Mutating a nanobody against acylphosphatase

The target is an acylphosphatase from Spirochaetota: MISRLYNFRGYVQNVGFRSFVRNIVTQYGITGWVQNMSDGSVSALFEGEKSNIDNAIAKIVNGNGIVEVTDFVVVEEKYLQQRCFKSFFIKF

The starting nanobody, numbered sequentially along its chain rather than by an antibody scheme, is: QVQLVESGGGLAQAGGSLRLSCAASGRSISDFTMAWFRQPPGKEREFVAAGIFSLDFTYYADSVKGRFTISRDNAKNTVYLQMNSLKPEDTAVYYCAASDGYRVSRRGNAKYWGQGTQVTVSS

Predicted structure:
Amino acid sequence: MISRLYNFRGYVQNVGFRSFVRNIVTQYGITGWVQNMSDGSVSALFEGEKSNIDNAIAKIVNGNGIVEVTDFVVVEEKYLQQRCFKSFFIKF
Amino acid sequence: QVQLVESGGGLAQAGGSLRLSCAASGRSISDFTMAWFRQPPGKEREFVAAGIFSLDFTYYADSVKGRFTISRDNAKNTVYLQMNSLKPEDTAVYYCAASDGYRVSRRGNAKYWGQGTQVTVSS
């Protein structure tokens, strides 16, 4: 099980992106958080199985016709023996 | 300084396969996010696939997912694109690209680019 910190850029603030991310990742058993950043980007921490995180990222980056991710960065990845978060939440 | 040289393009029949190669020189491909883009005739360049191989992470455009596979050979400092179940709409010039760090950009603003290799798929 891993933890990955992502930073997303594009049309990702004030377009329902954080809720879009939460709805996707919870279907893949991912815990962690998503947060708007002051520079207009969105950061998210994903805890879960690598294959589930990879599948969720594919759906997130594909968008929904309103949300548009133009690029993303894997800021950090680490191995987890157990989760740090009980759910996936929007962090302010 | 990185130089990228694509090869392996050519003519294929629909349903066929090709493998593209991207030989890198100057620096290790493990230092980069490696990507493939393509430019169909008369259209803008579009994203195909990316790999952050040090993280065992790959990402594909929906139009090629399940048909194309990005991979690497670190010893040869080479990235590959295995293209199976080819369709006429896969006809394009294919470009290898490299970006510093762990960044995937779908807009094609990578730092280093190859000169491209032509793939033509006939019906």

Every structure and every change in binding here is a prediction, not a measurement.

Step 1. The starting nanobody is the first working design, and its CDR2 residue Y59 rests against target A58 and V61. Does Y59V damage the interface?

Result: No, binding likely holds at about the same level, and the working design keeps Y59. The shorter valine only grazes target V61, which suggests that the tyrosine ring contributes little in this arrangement.

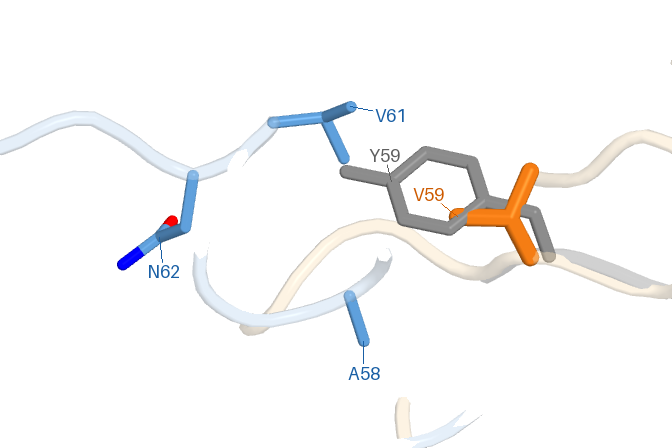
Y59V is shown near target A58, V61 and N62, with the old side chain in gray, the new one in orange and target residues in blue. Throughout, dashed lines are the polar contacts of just the one model drawn; only those that persist from model to model count as bonds in the text.

Step 2. In the binder's CDR3, Y102 lies against target V74 and pairs with it through a backbone hydrogen bond. Does Y102R gain or lose affinity?

Result: It gains predicted affinity, and Y102R enters the working design. Arginine keeps both the backbone bond and the contact with V74, so the contacts do not explain the gain. Its positive charge may suit the nearby target E77, although no salt bridge appears.

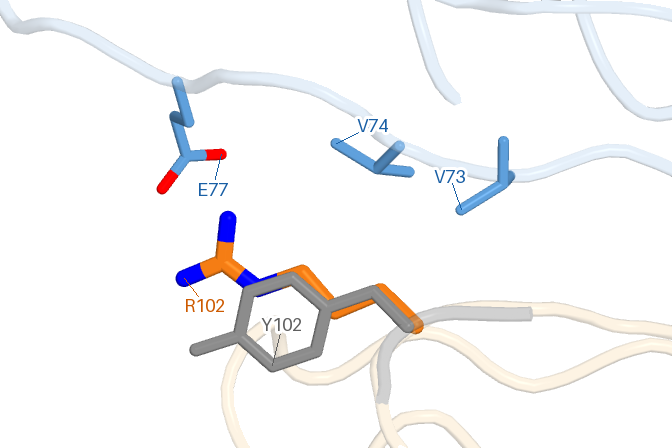
Y102R is shown with target V73, V74 and E77.

Step 3. Binder V104, also in CDR3, shares a backbone hydrogen bond with target F72 and sits against that residue. What is the impact of V104E on binding strength?

Result: Predicted binding strength falls sharply, so V104 stays. Glutamate preserves the contacts with F72. Binder Y59 now reaches F72 too, and at target D71 a salt bridge from binder R103 replaces a hydrogen bond from binder S105. The likely cost is putting a longer, charged side chain against a hydrophobic surface, where it gives up water without compensation.

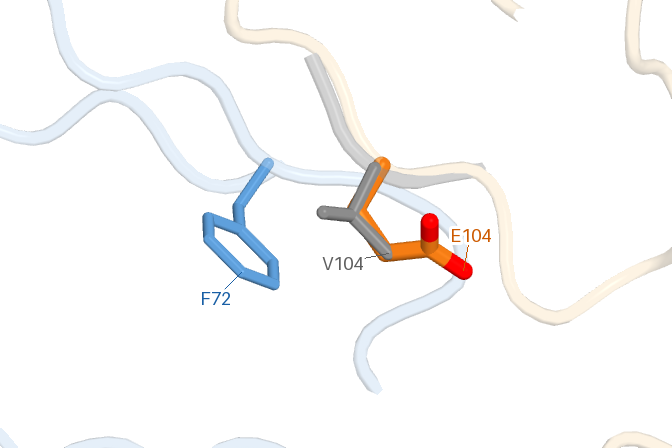
V104E is shown with target F72.

Step 4. Binder I52, in CDR2, makes only glancing contact with target V74. Which binds more strongly, I52V or the working design?

Result: The working design is predicted to be stronger and is retained. Valine has no lasting contact with the target, and CDR3 contacts shift: binder S105 and R107 release target D71, binder R103 takes it up, and binder R106 settles against target V61. Isoleucine's extra carbon may help support the binding loops.

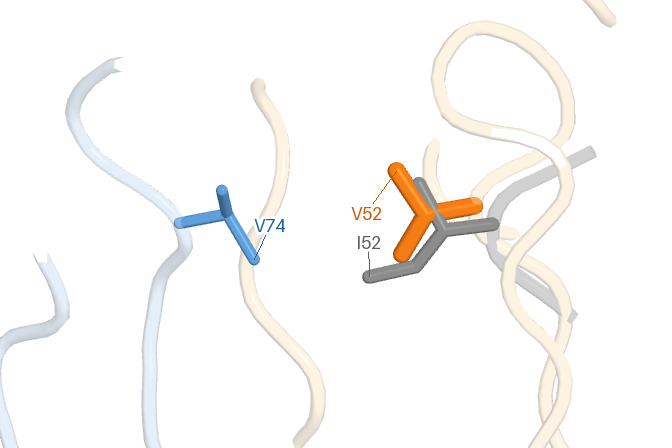
I52V is shown with target V74.

Step 5. Binder V104 still holds target F72 by both backbone and side chain. Does V104P damage the interface?

Result: Yes, binding likely suffers badly, and the mutation is dropped. The variant cannot be placed reliably on the target, so its contacts are unknown. Proline lacks a backbone NH and restricts the chain's shape, which probably disrupts pairing with the target strand that carries F72.

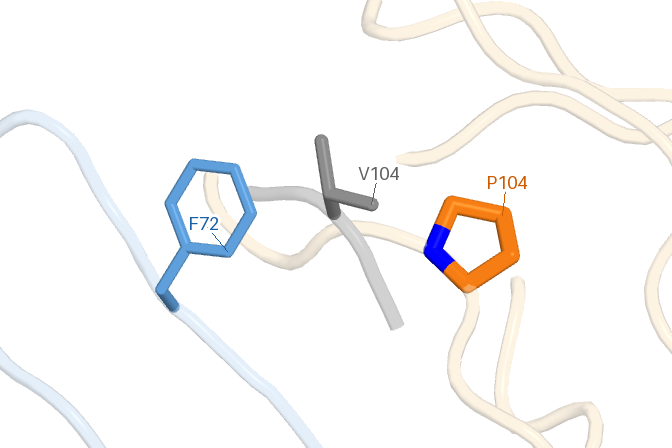
V104P is overlaid on the working design's pose beside target F72.

Step 6. The ring of binder F57, in CDR2, lies against target D54, I57 and F72. Does F57S gain or lose affinity?

Result: It is predicted to gain affinity, and F57S is carried forward. Serine hydrogen-bonds to target R4 and D54. Binder Y59 leaves target V61, takes over the contacts with target I57 and F72, and forms its own hydrogen bond to D54. Binder S105 and R107 lose their bonds to target D71. The small polar residue seems to suit the charged patch while making room for tyrosine to cover the hydrophobic one.

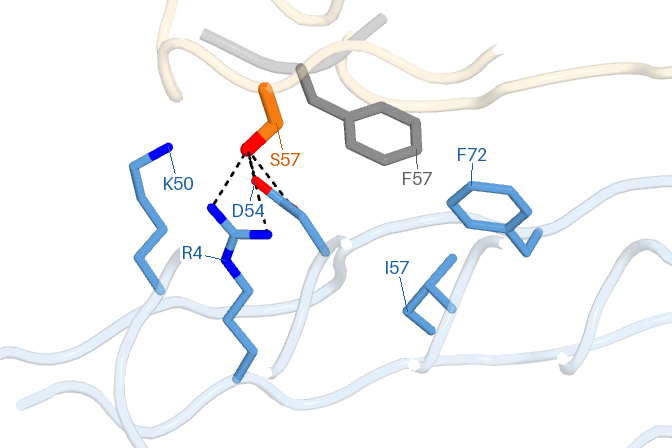
F57S is shown with target R4, K50, D54, I57 and F72.

Step 7. With CDR2 rearranged, binder V104 retains its backbone bond and side-chain contact with target F72. How does V104M affect binding strength?

Result: Predicted binding strength decreases, and valine remains. Methionine keeps the same contacts, and binder I52 now touches F72 as well. No lost interaction accounts for the decline, but a long, flexible side chain may fit this space less neatly than a compact one.

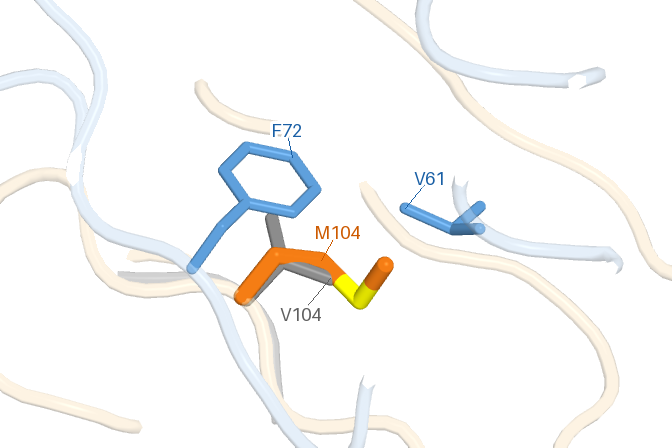
V104M is shown with target V61 and F72.

Step 8. Binder L55, in CDR2, rests on target V74 and E77. How does L55M rank against the working design?

Result: The working design binds more strongly in the prediction, so L55 stays. Methionine keeps V74, trades E77 for target R4 and makes a backbone hydrogen bond to target K50. Meanwhile binder Y59 loses its hydrogen bond to target D54, a loss that may outweigh the new contacts.

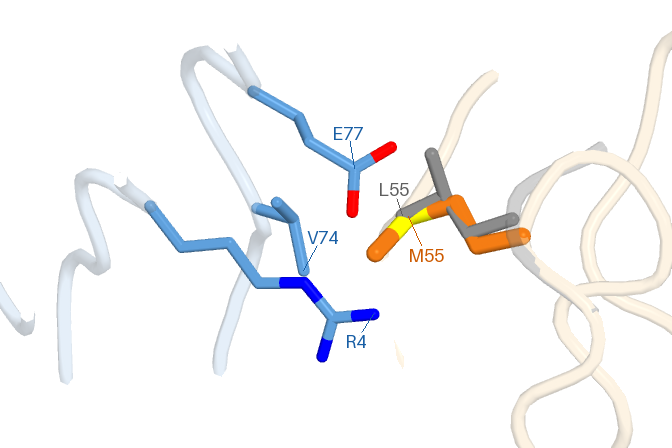
L55M is shown with target R4, V74 and E77.

Step 9. Binder V104 lies against target F72, with their backbones paired. Does V104I damage the interface?

Result: Yes, binding likely suffers greatly, and the mutation is set aside. The contacts look unchanged and do not explain so large a drop. Isoleucine is hydrophobic and branched like valine but has one more carbon, which suggests very little spare room in that direction.

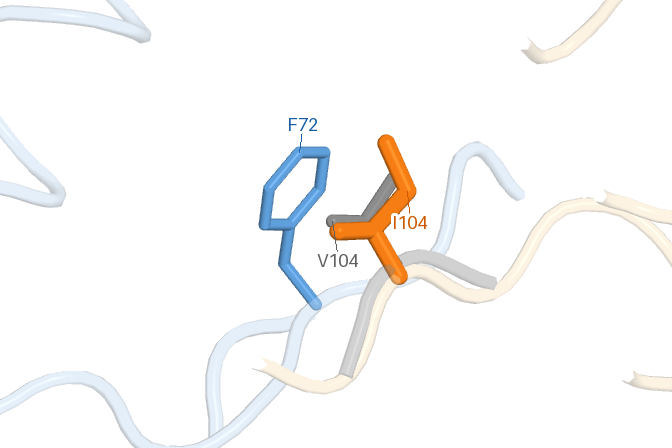
V104I is shown with target F72.

Step 10. Binder S105, in CDR3, now only brushes target T70 and D71. Does S105E gain or lose affinity?

Result: It gains predicted affinity, and S105E joins the working design. Glutamate lies against D71, and binder L55 picks up a contact with target R4. Bringing negative charges together would normally be costly, so the contacts give no clear explanation. Nearby positive residues, such as target R9 and binder R103, may offset the repulsion.

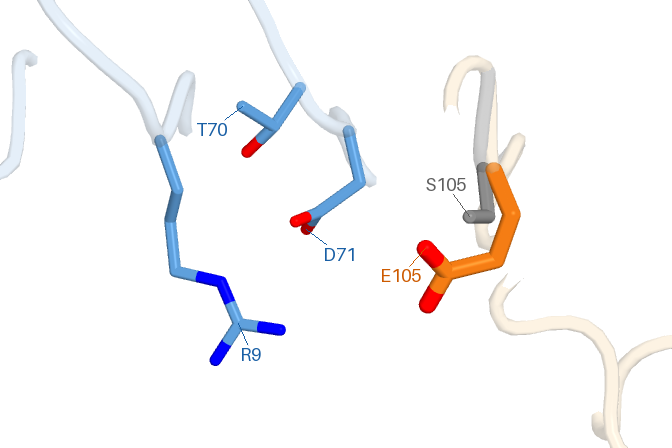
S105E is shown with target R9, T70 and D71.

Step 11. Binder Y59 now hydrogen-bonds to target D54 and covers target I57 and F72. What does Y59R do to binding strength?

Result: Predicted binding strength drops steeply, and Y59 is kept. No dependable bound arrangement emerges for the variant. Arginine could in principle pair with D54, but it is probably a poor substitute for a ring on this hydrophobic patch. The tolerance for valine in step 1 dates from before F57S gave this position a new role.

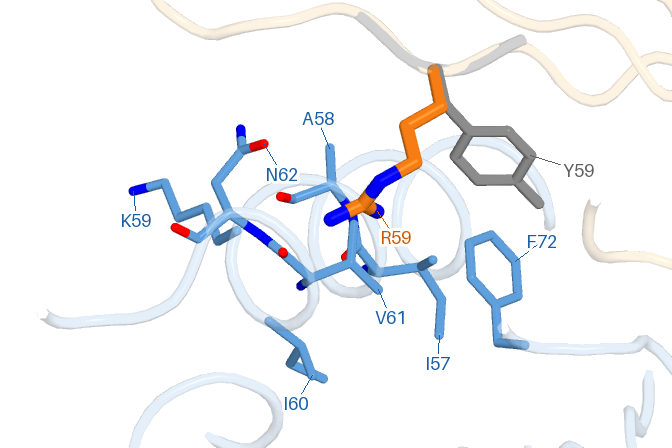
Y59R is overlaid on the working design's pose near target I57, A58, V61 and F72.

Step 12. Binder Y59 meets target D54 with its hydroxyl and target I57 and F72 with its ring. Which binds more strongly, Y59F or the working design?

Result: The working design is expected to be stronger and stands. Phenylalanine keeps the ring contacts but cannot hydrogen-bond to D54. Binder L55 also loses touch with target R4, and binder R106 loses a hydrogen bond to target N62. Since only the hydroxyl is removed, it appears to help seat the binder.

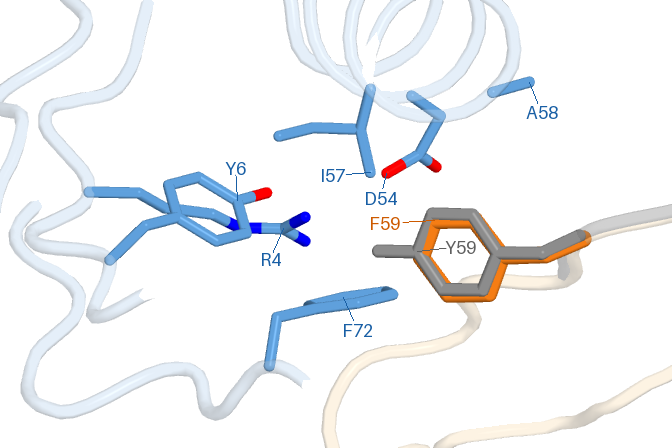
Y59F is shown with target D54, I57 and F72 among the surrounding residues.

Step 13. Binder D56, in CDR2, makes a backbone hydrogen bond to target K50. Does D56L damage the interface?

Result: Yes, binding likely suffers, so D56 stays. The backbone bond survives, but binder L55 slips away from target R4. Aspartate may help shape the loop or complement the positive charge of K50, roles that leucine would fill poorly.

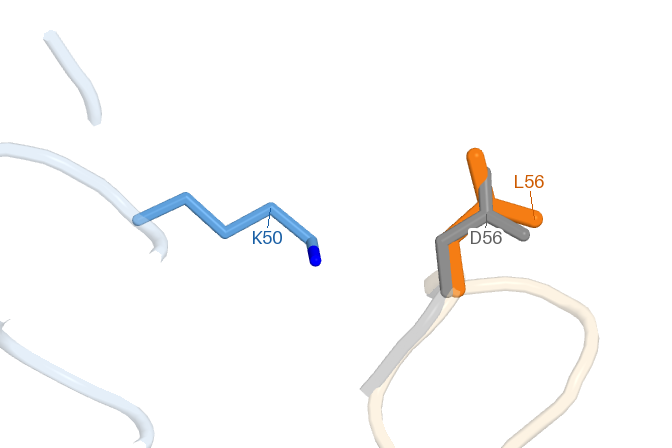
D56L is shown with target K50.

Step 14. Binder V104 continues to pair with and lean on target F72. Does V104F gain or lose affinity?

Result: It loses a great deal of predicted affinity and is not adopted. Phenylalanine keeps the F72 contacts and reaches target V61. However, binder R103 and E105 no longer rest on target D71, and binder R106 no longer rests on V61. The bulky ring seems to push its neighbors off the target, consistent with a site sized for valine.

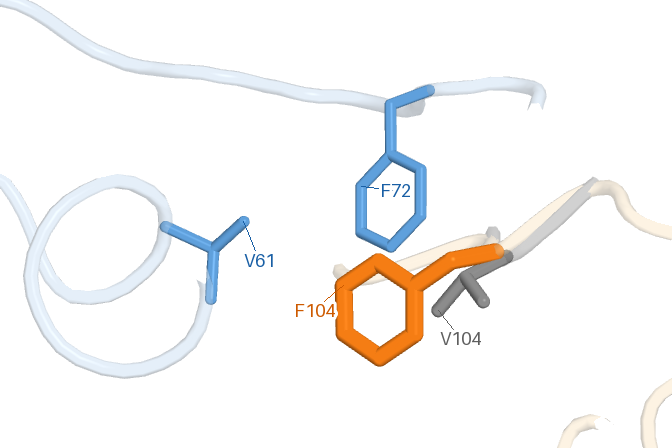
V104F is shown with target V61 and F72.

Step 15. Binder R103, in CDR3, forms a salt bridge with target D71, lies against D71 and V73, and sits close to the similarly charged target R9. What is the impact of R103A?

Result: Predicted binding strength decreases greatly, and R103 is retained. Alanine touches only V73. Binder E105 moves away from D71, and binder R106 loses its hydrogen bond to target N62. The salt bridge and long side chain appear to be worth much more than any relief from repulsion by R9.

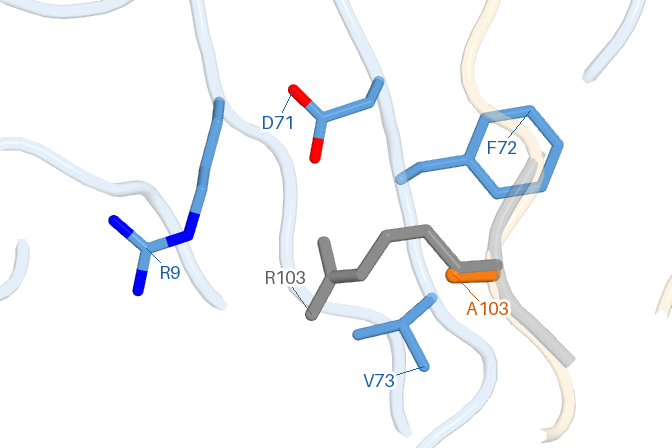
R103A is shown with target R9, D71, F72 and V73.

Step 16. Binder R102 pairs with the backbone of target V74 and lies against that residue. How does R102E rank against the working design?

Result: The working design is predicted to bind more strongly, so R102 stays. Glutamate keeps the backbone bond but loses the side-chain contact with V74, and binder R103 no longer rests on target D71. A negative charge may also be unwelcome near target E76 and E77.

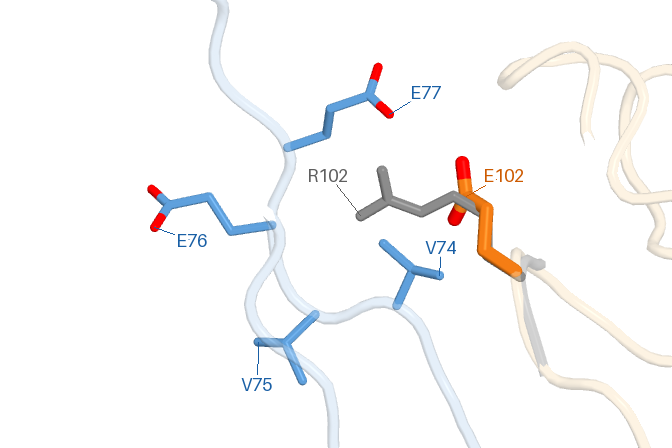
R102E is shown with target V74, V75, E76 and E77.

Step 17. Binder R102 engages target V74 through both backbone and side chain. Does R102Q damage the interface?

Result: Yes, binding likely suffers severely, and the mutation is discarded. The variant has no trustworthy placement on the target, leaving no contacts to interpret. Neutral glutamine fares worse than negative glutamate, so charge alone cannot explain this position. Arginine's length may matter too.

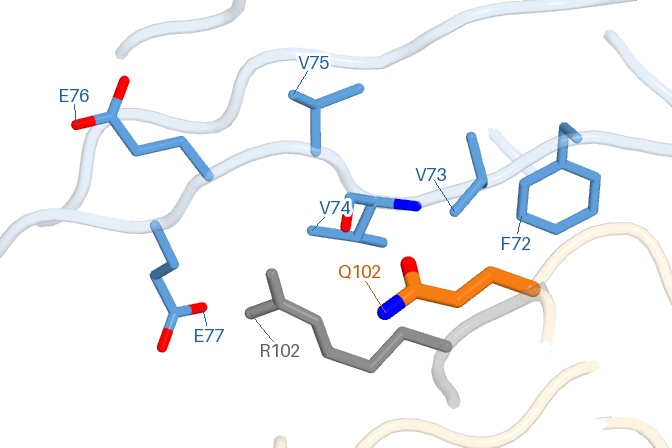
R102Q is overlaid on the working design's pose beside target F72 through E77.

The best design overall carries Y102R, F57S and S105E. It is predicted to bind far better than the starting nanobody, with a confidently modelled interface.

Its sequence is: QVQLVESGGGLAQAGGSLRLSCAASGRSISDFTMAWFRQPPGKEREFVAAGIFSLDSTYYADSVKGRFTISRDNAKNTVYLQMNSLKPEDTAVYYCAASDGRRVERRGNAKYWGQGTQVTVSS

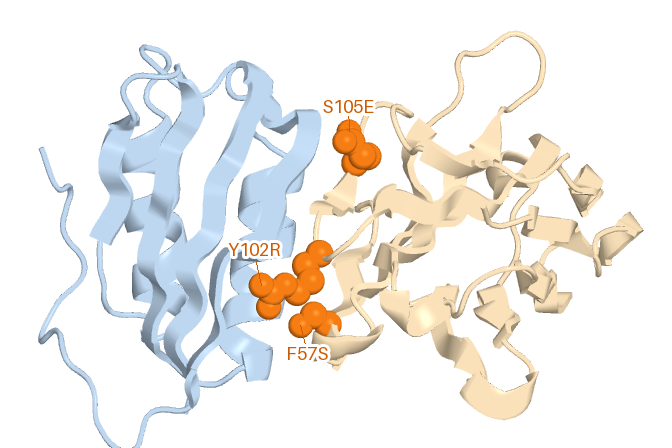
The whole final complex is shown with the target in pale blue, the binder in pale orange and the side chains that differ from the start as orange spheres.

The predictions favor a binder whose CDR3 pairs with a target strand, joining the backbones of binder R102, V104 and R106 to those of target V74, F72 and T70, respectively. Binder position 104 is the most consistently demanding: compact valine is preferred, and larger side chains, glutamate and proline are best avoided. Arginine is favored at binder 102 over tyrosine, glutamate and glutamine, and at binder 103, where it bridges to target D71. Glutamate outperforms serine at binder 105, for uncertain reasons. Binder R106 also contacts target V61 and N62, and binder R107 bridges to target E68, but neither is tested by mutation.

In CDR2, the predictions favor small, polar serine at binder 57, facing target R4 and D54. Alongside it they favor tyrosine at binder 59, with its ring on target I57 and F72 and its hydroxyl bonded to D54. Binder I52, L55 and D56 are each preferred to the substitute tried. Throughout, the modelled interface favors close fit over added hydrophobic bulk, and even a one-carbon change can be costly.